# Reshaping an antibody interface with mouse SUMO2

The surface this antibody covers on mouse small ubiquitin-related modifier 2 (SUMO2) consists largely of loops rich in aspartate and glutamate. Beside them lie a short stretch of helix and strands that expose an arginine and a phenylalanine.

Target sequence: MADEKPKEGVKTENNDHINLKVAGQDGSVVQFKIKRHTPLSKLMKAYCERQGLSMRQIRFRFDGQPINETDTPAQLEMEDEDTIDVFQQQTGG

Starting antibody Fv: VH: QVQLVQSGAEVKKPGASVKVSCKAFGYTFTLRYMHWVRQAPGQGLEWVGWIGFGTGRTNYAQKFQGRVTMTRDTSISTAYMELSRLRSDDTAVYYCARRLKNQPGFAIWGQGTMVTVSS VL: DIQMTQSPSSVSASVGDRVTIACRASESISKYLNWYQQRPGKAPQLLIYAASTLQSGVPSRFSGSGSGTDFTLTINSLQPEDFATYYCQQDLEAPLTFGGGTKLEIK

Structure prediction before any mutation:
Amino acid sequence: MADEKPKEGVKTENNDHINLKVAGQDGSVVQFKIKRHTPLSKLMKAYCERQGLSMRQIRFRFDGQPINETDTPAQLEMEDEDTIDVFQQQTGG
Amino acid sequence: QVQLVQSGAEVKKPGASVKVSCKAFGYTFTLRYMHWVRQAPGQGLEWVGWIGFGTGRTNYAQKFQGRVTMTRDTSISTAYMELSRLRSDDTAVYYCARRLKNQPGFAIWGQGTMVTVSS
Amino acid sequence: DIQMTQSPSSVSASVGDRVTIACRASESISKYLNWYQQRPGKAPQLLIYAASTLQSGVPSRFSGSGSGTDFTLTINSLQPEDFATYYCQQDLEAPLTFGGGTKLEIK
């Protein structure tokens, strides 16, 4: 399989993992690599730990939809280099 | 280059259903989401919903819940939008549209399908 | 739902003029705002995404600015082909919503 087509001929890692960008309202971007069938809650927790934020204080969205704890990249049909958006949770008013 | 080609104009009576097709040409990677947007004559643009080509998952604007059904046939790169229990205010041009990979915004649009609902 | 309010609803201008169109979101959408141009009888065409990034092939006389709730599309030195209707659209969360449109007419 090595040469019949471009470097994409070795696709086992591409089928299993994707790179996702997490974008804050301040324009910041943090990149994560995650398996396509791993719940996105794992990425969300890692983002919060890395940024020093509380999960209760922020919301994650993809393509205009809130990300549920059990959603996976495969279920949301995410592609490599897709962006997840982060928003501050409103505190009541 | 990617093109979206839609089925032809439809004239329907109130209470009927319409099914609009949108076929993708020139696509070199997996179709991800197909969005549907409508525009009543002389009016603005209104998002109807999307369908994921891979999984068939859908997301509909609340206004259309219960009346719209989006489907796809991956073997012919075609998405469908069916709207039931038509009323006169469903008269509109219906567009399919999609994003480029890793880019927001609908960069690719079908030519539109006029659906006229009249008694 | 996020409402998008566009102003003005129409503008009359001459070739060579500079035109500014405003778009306001009912809540912050960060920079996830797109602008479209629609000529009569045609599908919309993407002009600008992410508030300020020009779509490939769009002339540099078009520019977008803003973040949060207030956004602006500017057309410098209008050309005859620019007379069309312009729509803003939030691209942050479903339902994806559009402004009411701004019709740009020749004076």
């Amino acid at each position: 399989m090595a040469d019949e087509k471009p470097k994409e001929g070795v696709k086992t890692e591409n089928n299993d993992h994707i790179n996702l960008k997490v974008a804050g309202q301040d324009g910041s971007v943090v990149q994560f690599k995650i398996k396509r069938h791993t719940p996105l809650s794992k990425l969300m927790k890692a983002y919060c730990e890395r940024q020093g934020l509380s999960m209760r204080q922020i919301r994650f969205r993809f393509d205009g939809q809130p990300i549920n704890e059990t959603d996976t990249p495969a279920q949301l049909e995410m592609e490599d280099e897709d962006t997840i958006d982060v928003f501050q949770q409103q505190t009541g008013g | 280059q990617v093109q979206l080609v839609q089925s032809g104009a439809e004239v329907k009576k109130p209470g009927a259903s319409v099914k609009v097709s949108c076929k993708a040409f020139g696509y070199t990677f997996t179709l991800r989401y197909m969005h549907w947007v409508r525009q009543a004559p002389g009016q603005g643009l209104e998002w109807v919903g999307w369908i994921g080509f891979g999984t068939g998952r859908t997301n509909y604007a609340q206004k259309f819940q219960g009346r719209v059904t989006m489907t796809r046939d991956t073997s012919i790169s075609t998405a469908y939008m069916e709207l039931s229990r038509l009323r006169s205010d469903d008269t509109a041009v219906y567009y399919c549209a999609r994003r480029l990979k890793n880019q927001p915004g609908f960069a690719i649009w079908g030519q539109g399908t006029m659906v006229t609902v009249s008694s | 739902d996020i409402q998008m309010t566009q102003s003005p609803s129409s503008v009359s201008a001459s070739v060579g003029d500079r035109v500014t169109i405003a778009c306001r979101a009912s809540e912050s959408i960060s920079k996830y705002l797109n602008w479209y141009q629609q000529r009569p009888g045609k599908a919309p065409q993407l002009l600008i995404y992410a508030a300020s990034t020009l779509q490939s092939g769009v002339p540099s006389r078009f520019s977008g600015s803003g973040s949060g709730t207030d956004f602006t599309l500017t057309i410098n030195s209008l050309q005859p082909e620019d007379f069309a209707t312009y729509y803003c659209q939030q691209d942050l969360e479903a339902p994806l919503t559009f402004g009411g449109g701004t019709k740009l007419e020749i004076k």

Binder residues are labelled VH or VL, and numbering is sequential along each chain. Each variant was built on, and compared with, the best design so far, called the parent. All structures, and every gain, loss or tie, were computed rather than measured.

In the starting model, VH Arg32 lay against target Phe62 and formed a salt bridge with Asp82, while VH Arg99 paired with target Asp63. VH Lys101 rested on target Glu79, and VL Leu92 on target Phe87.

## VH p.Asn102Trp

This variant ranked lower and was discarded. VH Asn102, in CDR-H3, had only grazed target Glu81 and Asp82. With tryptophan, the complex could not be modelled reliably, so a poor fit for the bulky ring is only a possible explanation.

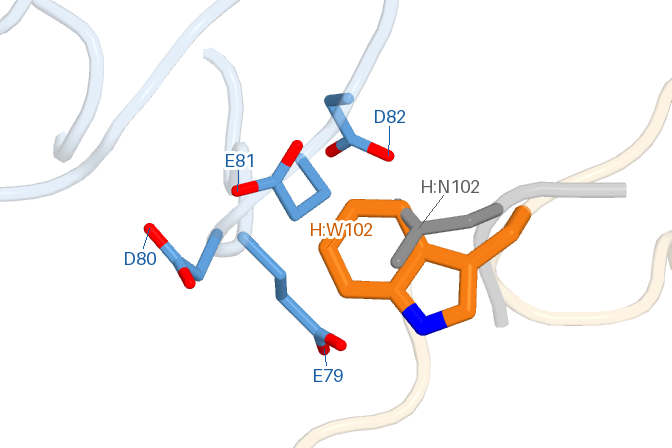
VH p.Asn102Trp near target Glu81 and Asp82, with the old side chain gray, the new one orange and target residues blue. Here and below, any dashes link polar atoms that lie close in one sampled model; the discussion ignores those that don't recur across predictions.

## VH p.Arg32Tyr + VL p.Glu93Gln

The pair was predicted to weaken binding and was dropped. VH Arg32 had engaged target Phe62 and Asp82, whereas VL Glu93 had scarcely reached target Arg61. Tyrosine cannot form arginine's salt bridge, a plausible cost, but no dependable structure emerged and neither mutation was tested alone.

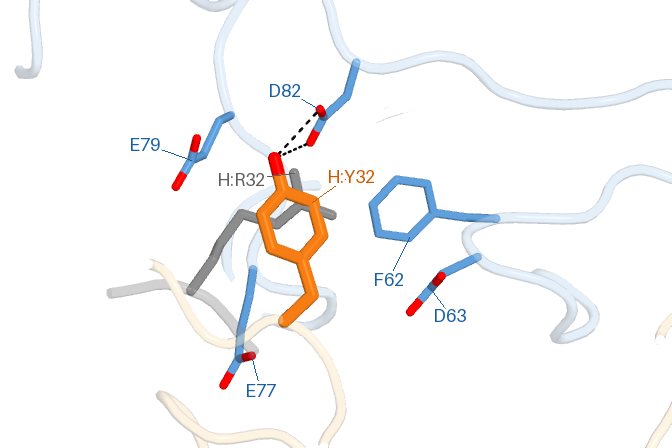
VH p.Arg32Tyr among target Phe62, Asp63, Glu79 and Asp82.

## VH p.Phe53His + VL p.Ser28His

These mutations were predicted to be harmless but no help, so the parent stayed. VH His53 brushed target Glu77 as phenylalanine had, and VL His28 came just within reach of target Gln90, where serine had made no lasting contact. Both positions remained peripheral, and contacts gained elsewhere brought no advantage.

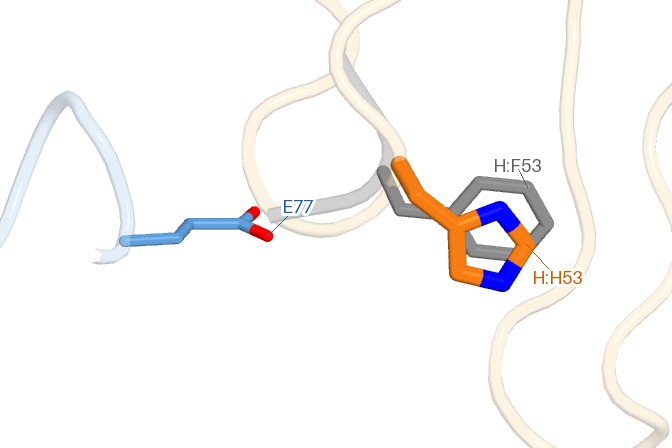
VH p.Phe53His beside target Glu77, with the old binder superimposed on the new pose.

## VH p.Leu100Glu + VH p.Lys101Arg

This CDR-H3 variant was a better predicted binder and became the parent. Where lysine had simply leaned on target Glu79, VH Arg101 formed salt bridges with target Glu79 and Asp82 and hydrogen-bonded to the Asp80 backbone. Arginine's broad guanidinium group can serve several acceptors at once, which suits an acidic loop.

VH Thr30 and Asn102 also gained packing. VH position 100 made no persistent contact before or after, so the structure points to the arginine, although its effect was not isolated.

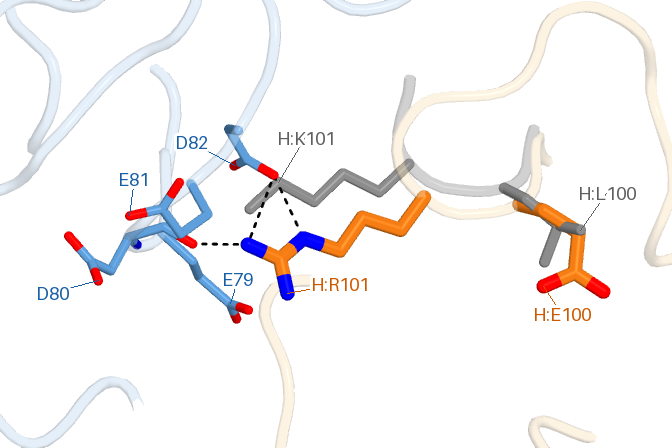
VH p.Leu100Glu + VH p.Lys101Arg near target Glu79, Asp80 and Asp82, with the old binder superimposed on the new pose.

## VH p.Thr55Ile

The mutation was predicted to strengthen binding and was kept. In CDR-H2, threonine had only skimmed target Gln75, whereas isoleucine settled against it. The larger nonpolar side chain probably covered the glutamine's methylene groups better. The gain came despite a lost hydrogen bond from VH Thr30 to target Glu79 and lost packing between VH Asn102 and target Asp82.

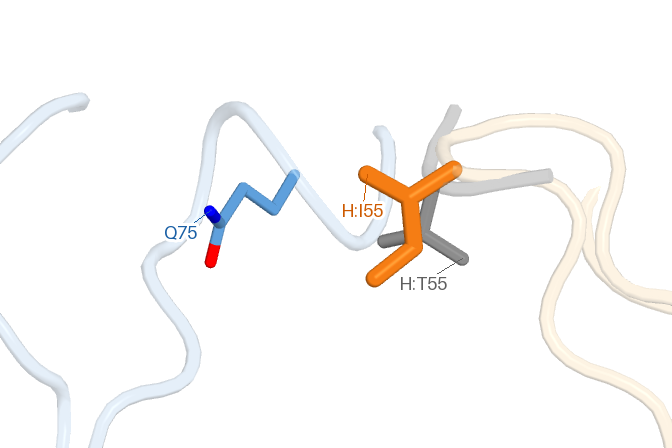
VH p.Thr55Ile beside target Gln75.

## VH p.Leu31Ile + VH p.Tyr33Phe

This variant ranked about level with the parent and was not kept. VH position 31 remained marginal, and VH Phe33 lay against target Asp63 and Gln65 just as tyrosine had. These conservative CDR-H1 changes apparently preserved what mattered, although some contacts elsewhere lapsed.

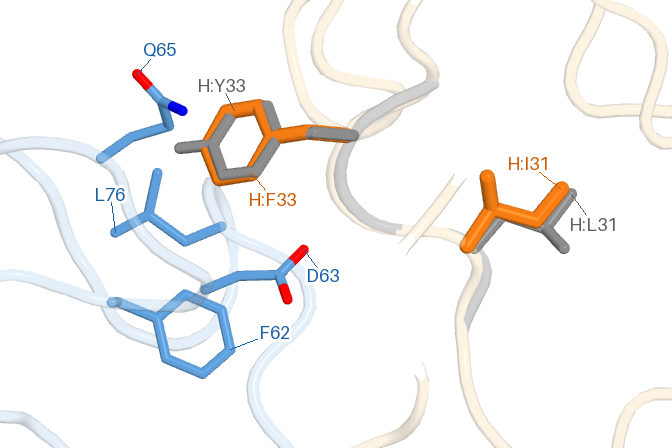
VH p.Leu31Ile + VH p.Tyr33Phe near target Phe62, Asp63, Gln65 and Leu76.

## VL p.Ser28Tyr

Predicted binding hardly changed, and serine stayed. It had lacked a steady partner, while tyrosine reached target Phe87 and Gly92 and hydrogen-bonded to the Gly92 backbone. Meanwhile, VH Thr30 lost its hold on target Glu77 and Glu79 as other VH residues gained contacts there. A local gain may thus be offset across the interface.

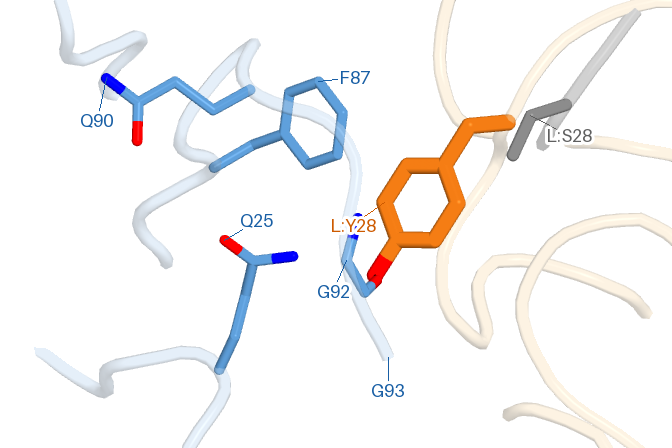
VL p.Ser28Tyr near target Phe87, Gln90 and Gly92.

## VL p.Ala94Asn

This CDR-L3 mutation was predicted to be helpful and was carried forward. Alanine had made no stable contact, but asparagine hydrogen-bonded to target Gln65. Amides can both donate and accept hydrogen bonds, making them natural partners, and this pairing seemingly outweighed the lost packing of VL Tyr32 against target Arg61.

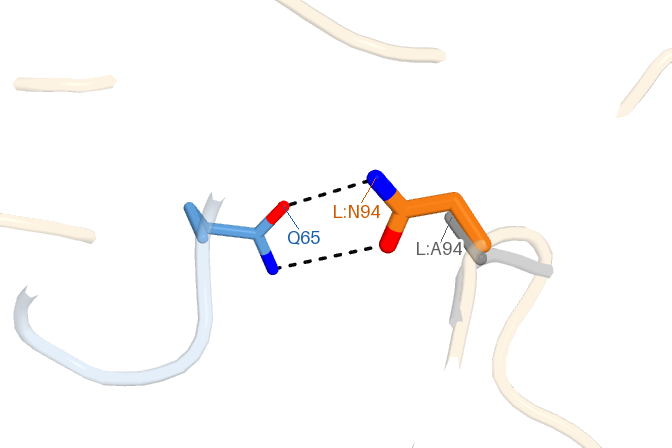
VL p.Ala94Asn beside target Gln65.

## VH p.Ile55Ser + VL p.Asn94Ala

The variant ranked far lower and was rejected. VH Ser55 made a backbone hydrogen bond to target Glu77 but gave up isoleucine's packing against Gln75. VL Ala94 lost the hydrogen bond to target Gln65, and the antibody shifted on the target. The result agreed with the earlier gains from VH Ile55 and VL Asn94, though each mutation's share of the loss is unknown.

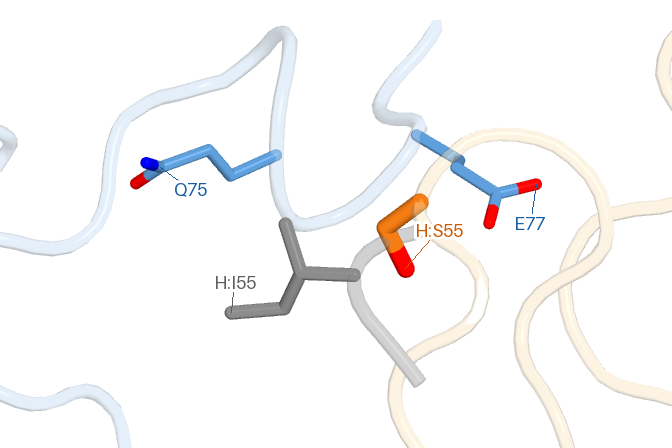
VH p.Ile55Ser near target Gln75 and Glu77.

## VH p.Tyr33Phe

On its own, this mutation was predicted to be neutral, and the parent stood. Either residue packed against target Asp63 and Gln65 and used its backbone to hydrogen-bond to Asp63. Together with the earlier paired variant, this suggests that the tyrosine hydroxyl contributed little.

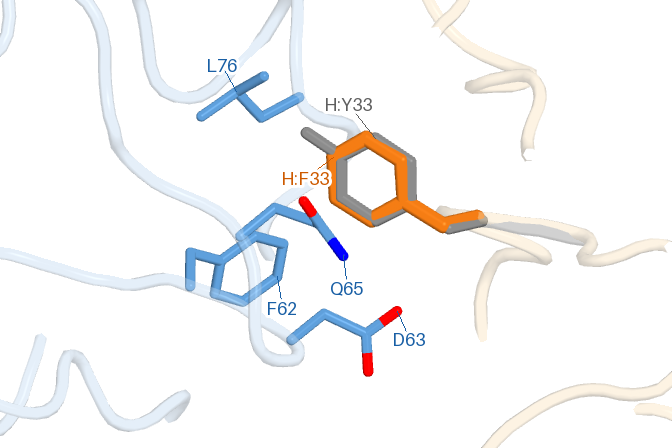
VH p.Tyr33Phe beside target Asp63 and Gln65.

## VH p.Asn102Ala + VL p.Tyr32Gln

This combination was predicted to impair binding severely and was discarded. In the parent, VH Asn102 had rested against target Thr83 and bonded to its backbone, while VL Tyr32 had hydrogen-bonded to target Gln25 and covered Phe87. The variant yielded no trustworthy arrangement. Losing the amide, the aromatic ring or both could account for the drop.

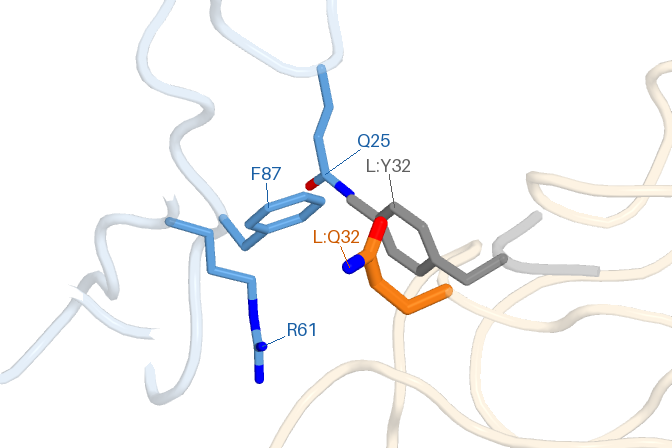
VL p.Tyr32Gln near target Gln25, Arg61 and Phe87.

## VH p.Gly52Leu

The variant ranked slightly higher and became the parent. Glycine had offered no steady contact, whereas leucine reached from CDR-H2 to target Leu76. Burying these nonpolar side chains together may explain the small gain. VL Tyr32 also regained its packing against target Arg61.

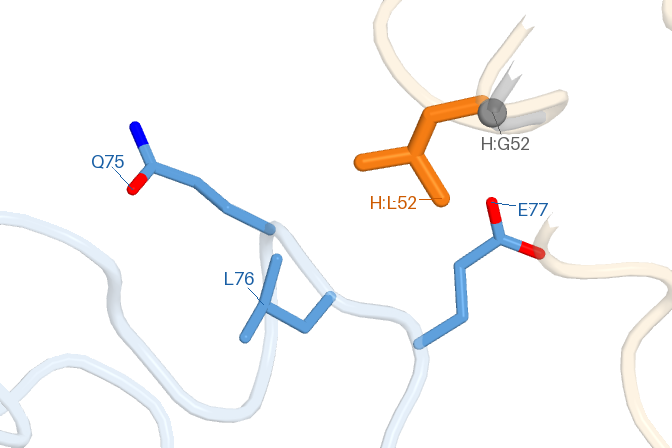
VH p.Gly52Leu near target Gln75, Leu76 and Glu77.

## VL p.Leu92Tyr

This was a comparable predicted binder, so leucine was retained. The backbone hydrogen bond to target Arg61 survived, while the side chain exchanged packing against target Phe87 for a hydrogen bond to Gln90. With gains and losses elsewhere too, the trade appeared roughly even.

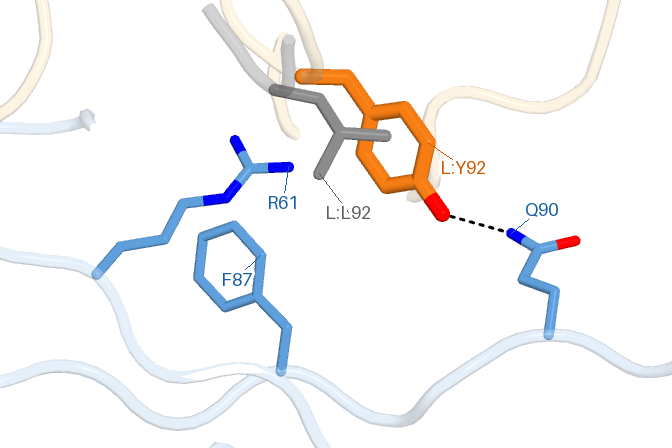
VL p.Leu92Tyr near target Arg61, Phe87 and Gln90.

## VH p.Phe29His

The ranking stayed about the same, and the mutation was not adopted. Histidine packed against and hydrogen-bonded to target Glu79, which phenylalanine had hardly reached. However, among other rearrangements, VH Arg32 lost its salt bridge to that glutamate. The target residue may simply have changed partners.

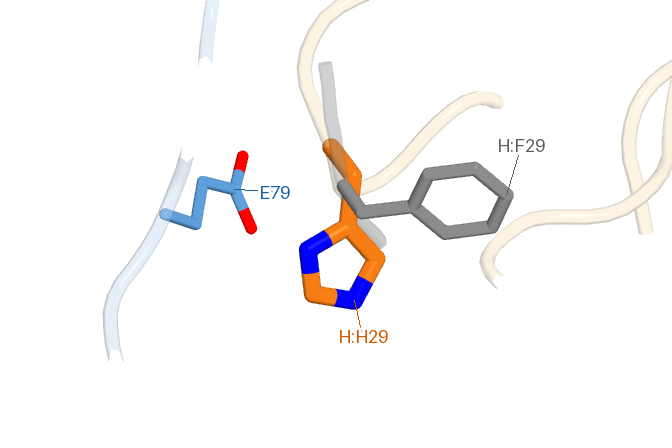
VH p.Phe29His beside target Glu79.

## VH p.Arg101Asn + VL p.Leu92Gln

The pair gave a slightly poorer predicted binder and was set aside. Short, neutral VH Asn101 lost arginine's bonds to target Asp80 and Asp82 and only grazed Asp63. VL Gln92 kept the backbone bond to target Arg61 but lost the Phe87 packing. New contacts, including a salt bridge from VH Arg32 to target Asp63, may have softened the loss.

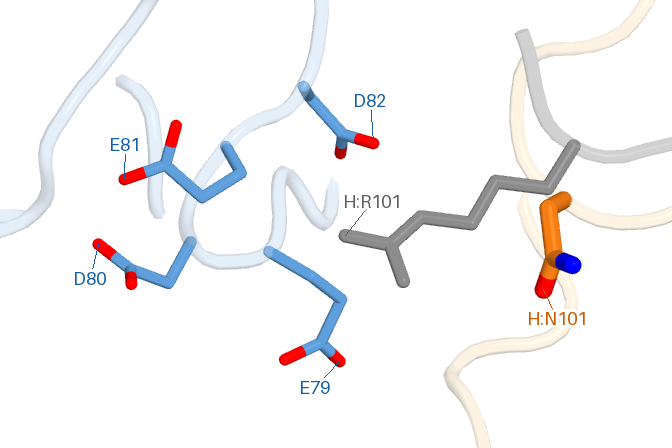
VH p.Arg101Asn near target Glu79, Asp80 and Asp82.

## VH p.Trp50Asn + VL p.Glu93Tyr

Together these mutations were predicted to improve binding, and both were kept. VH Asn50 lost tryptophan's packing but still hydrogen-bonded to target Gln65, which VH Asn59 now also engaged. VL position 93 traded a salt bridge with target Arg59 for aromatic packing against Phe87.

Other contacts changed too, and VH Leu52 no longer packed against target Leu76. A better polar fit around target Gln65, fuller coverage of Phe87 or both may have supplied the gain.

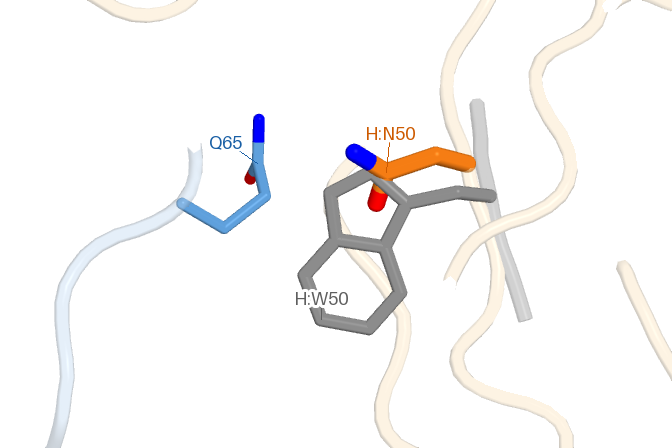
VH p.Trp50Asn beside target Gln65.

## The resulting design

The best design ranked far higher than the start, and its interface was modelled with confidence. It carried VH p.Trp50Asn + p.Gly52Leu + p.Thr55Ile + p.Leu100Glu + p.Lys101Arg and VL p.Glu93Tyr + p.Ala94Asn.

Final sequence: VH: QVQLVQSGAEVKKPGASVKVSCKAFGYTFTLRYMHWVRQAPGQGLEWVGNILFGIGRTNYAQKFQGRVTMTRDTSISTAYMELSRLRSDDTAVYYCARRERNQPGFAIWGQGTMVTVSS VL: DIQMTQSPSSVSASVGDRVTIACRASESISKYLNWYQQRPGKAPQLLIYAASTLQSGVPSRFSGSGSGTDFTLTINSLQPEDFATYYCQQDLYNPLTFGGGTKLEIK

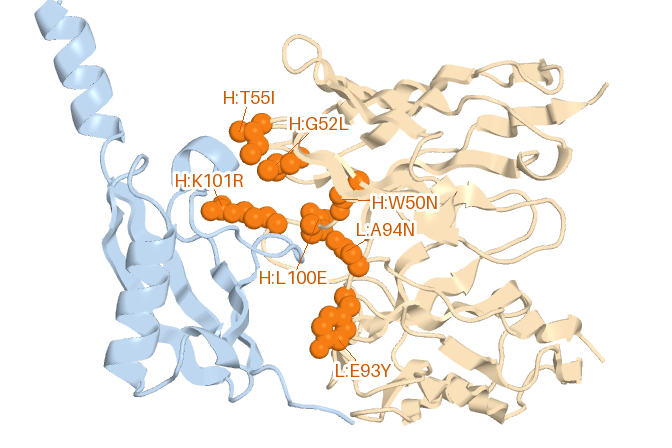
The final complex, with the target pale blue, the binder pale orange and side chains that differ from the start as orange spheres.

## What SUMO2 wants from a binder

The predictions favor arginines at VH 32 and 101, facing target Glu79 and Asp82. Around target Gln65 they favor small amides, most clearly VL Asn94, accompanied by VH Asn50 and Asn59. VH 33 can supply its ring as either tyrosine or phenylalanine. At the target's helical Gln75 and Leu76, nonpolar side chains are preferred: isoleucine at VH 55 and, more tentatively, leucine at VH 52.

Along the strands, the favored design surrounded target Phe87 with VL Tyr32, Leu92 and Tyr93. It held target Arg61 through the backbone of VL 91 and 92, and met target Thr83 with VH Asn102.

The predictions argue against tryptophan at VH 102. They also discourage losing VH Arg32, Ile55 or Asn102, or VL Tyr32 or Asn94, and more mildly VH Arg101, although all those losses came in paired mutations. Extra contacts from VL 28 or VH 29 brought no predicted benefit, so a new contact is best judged alongside what the rest of the interface gives up.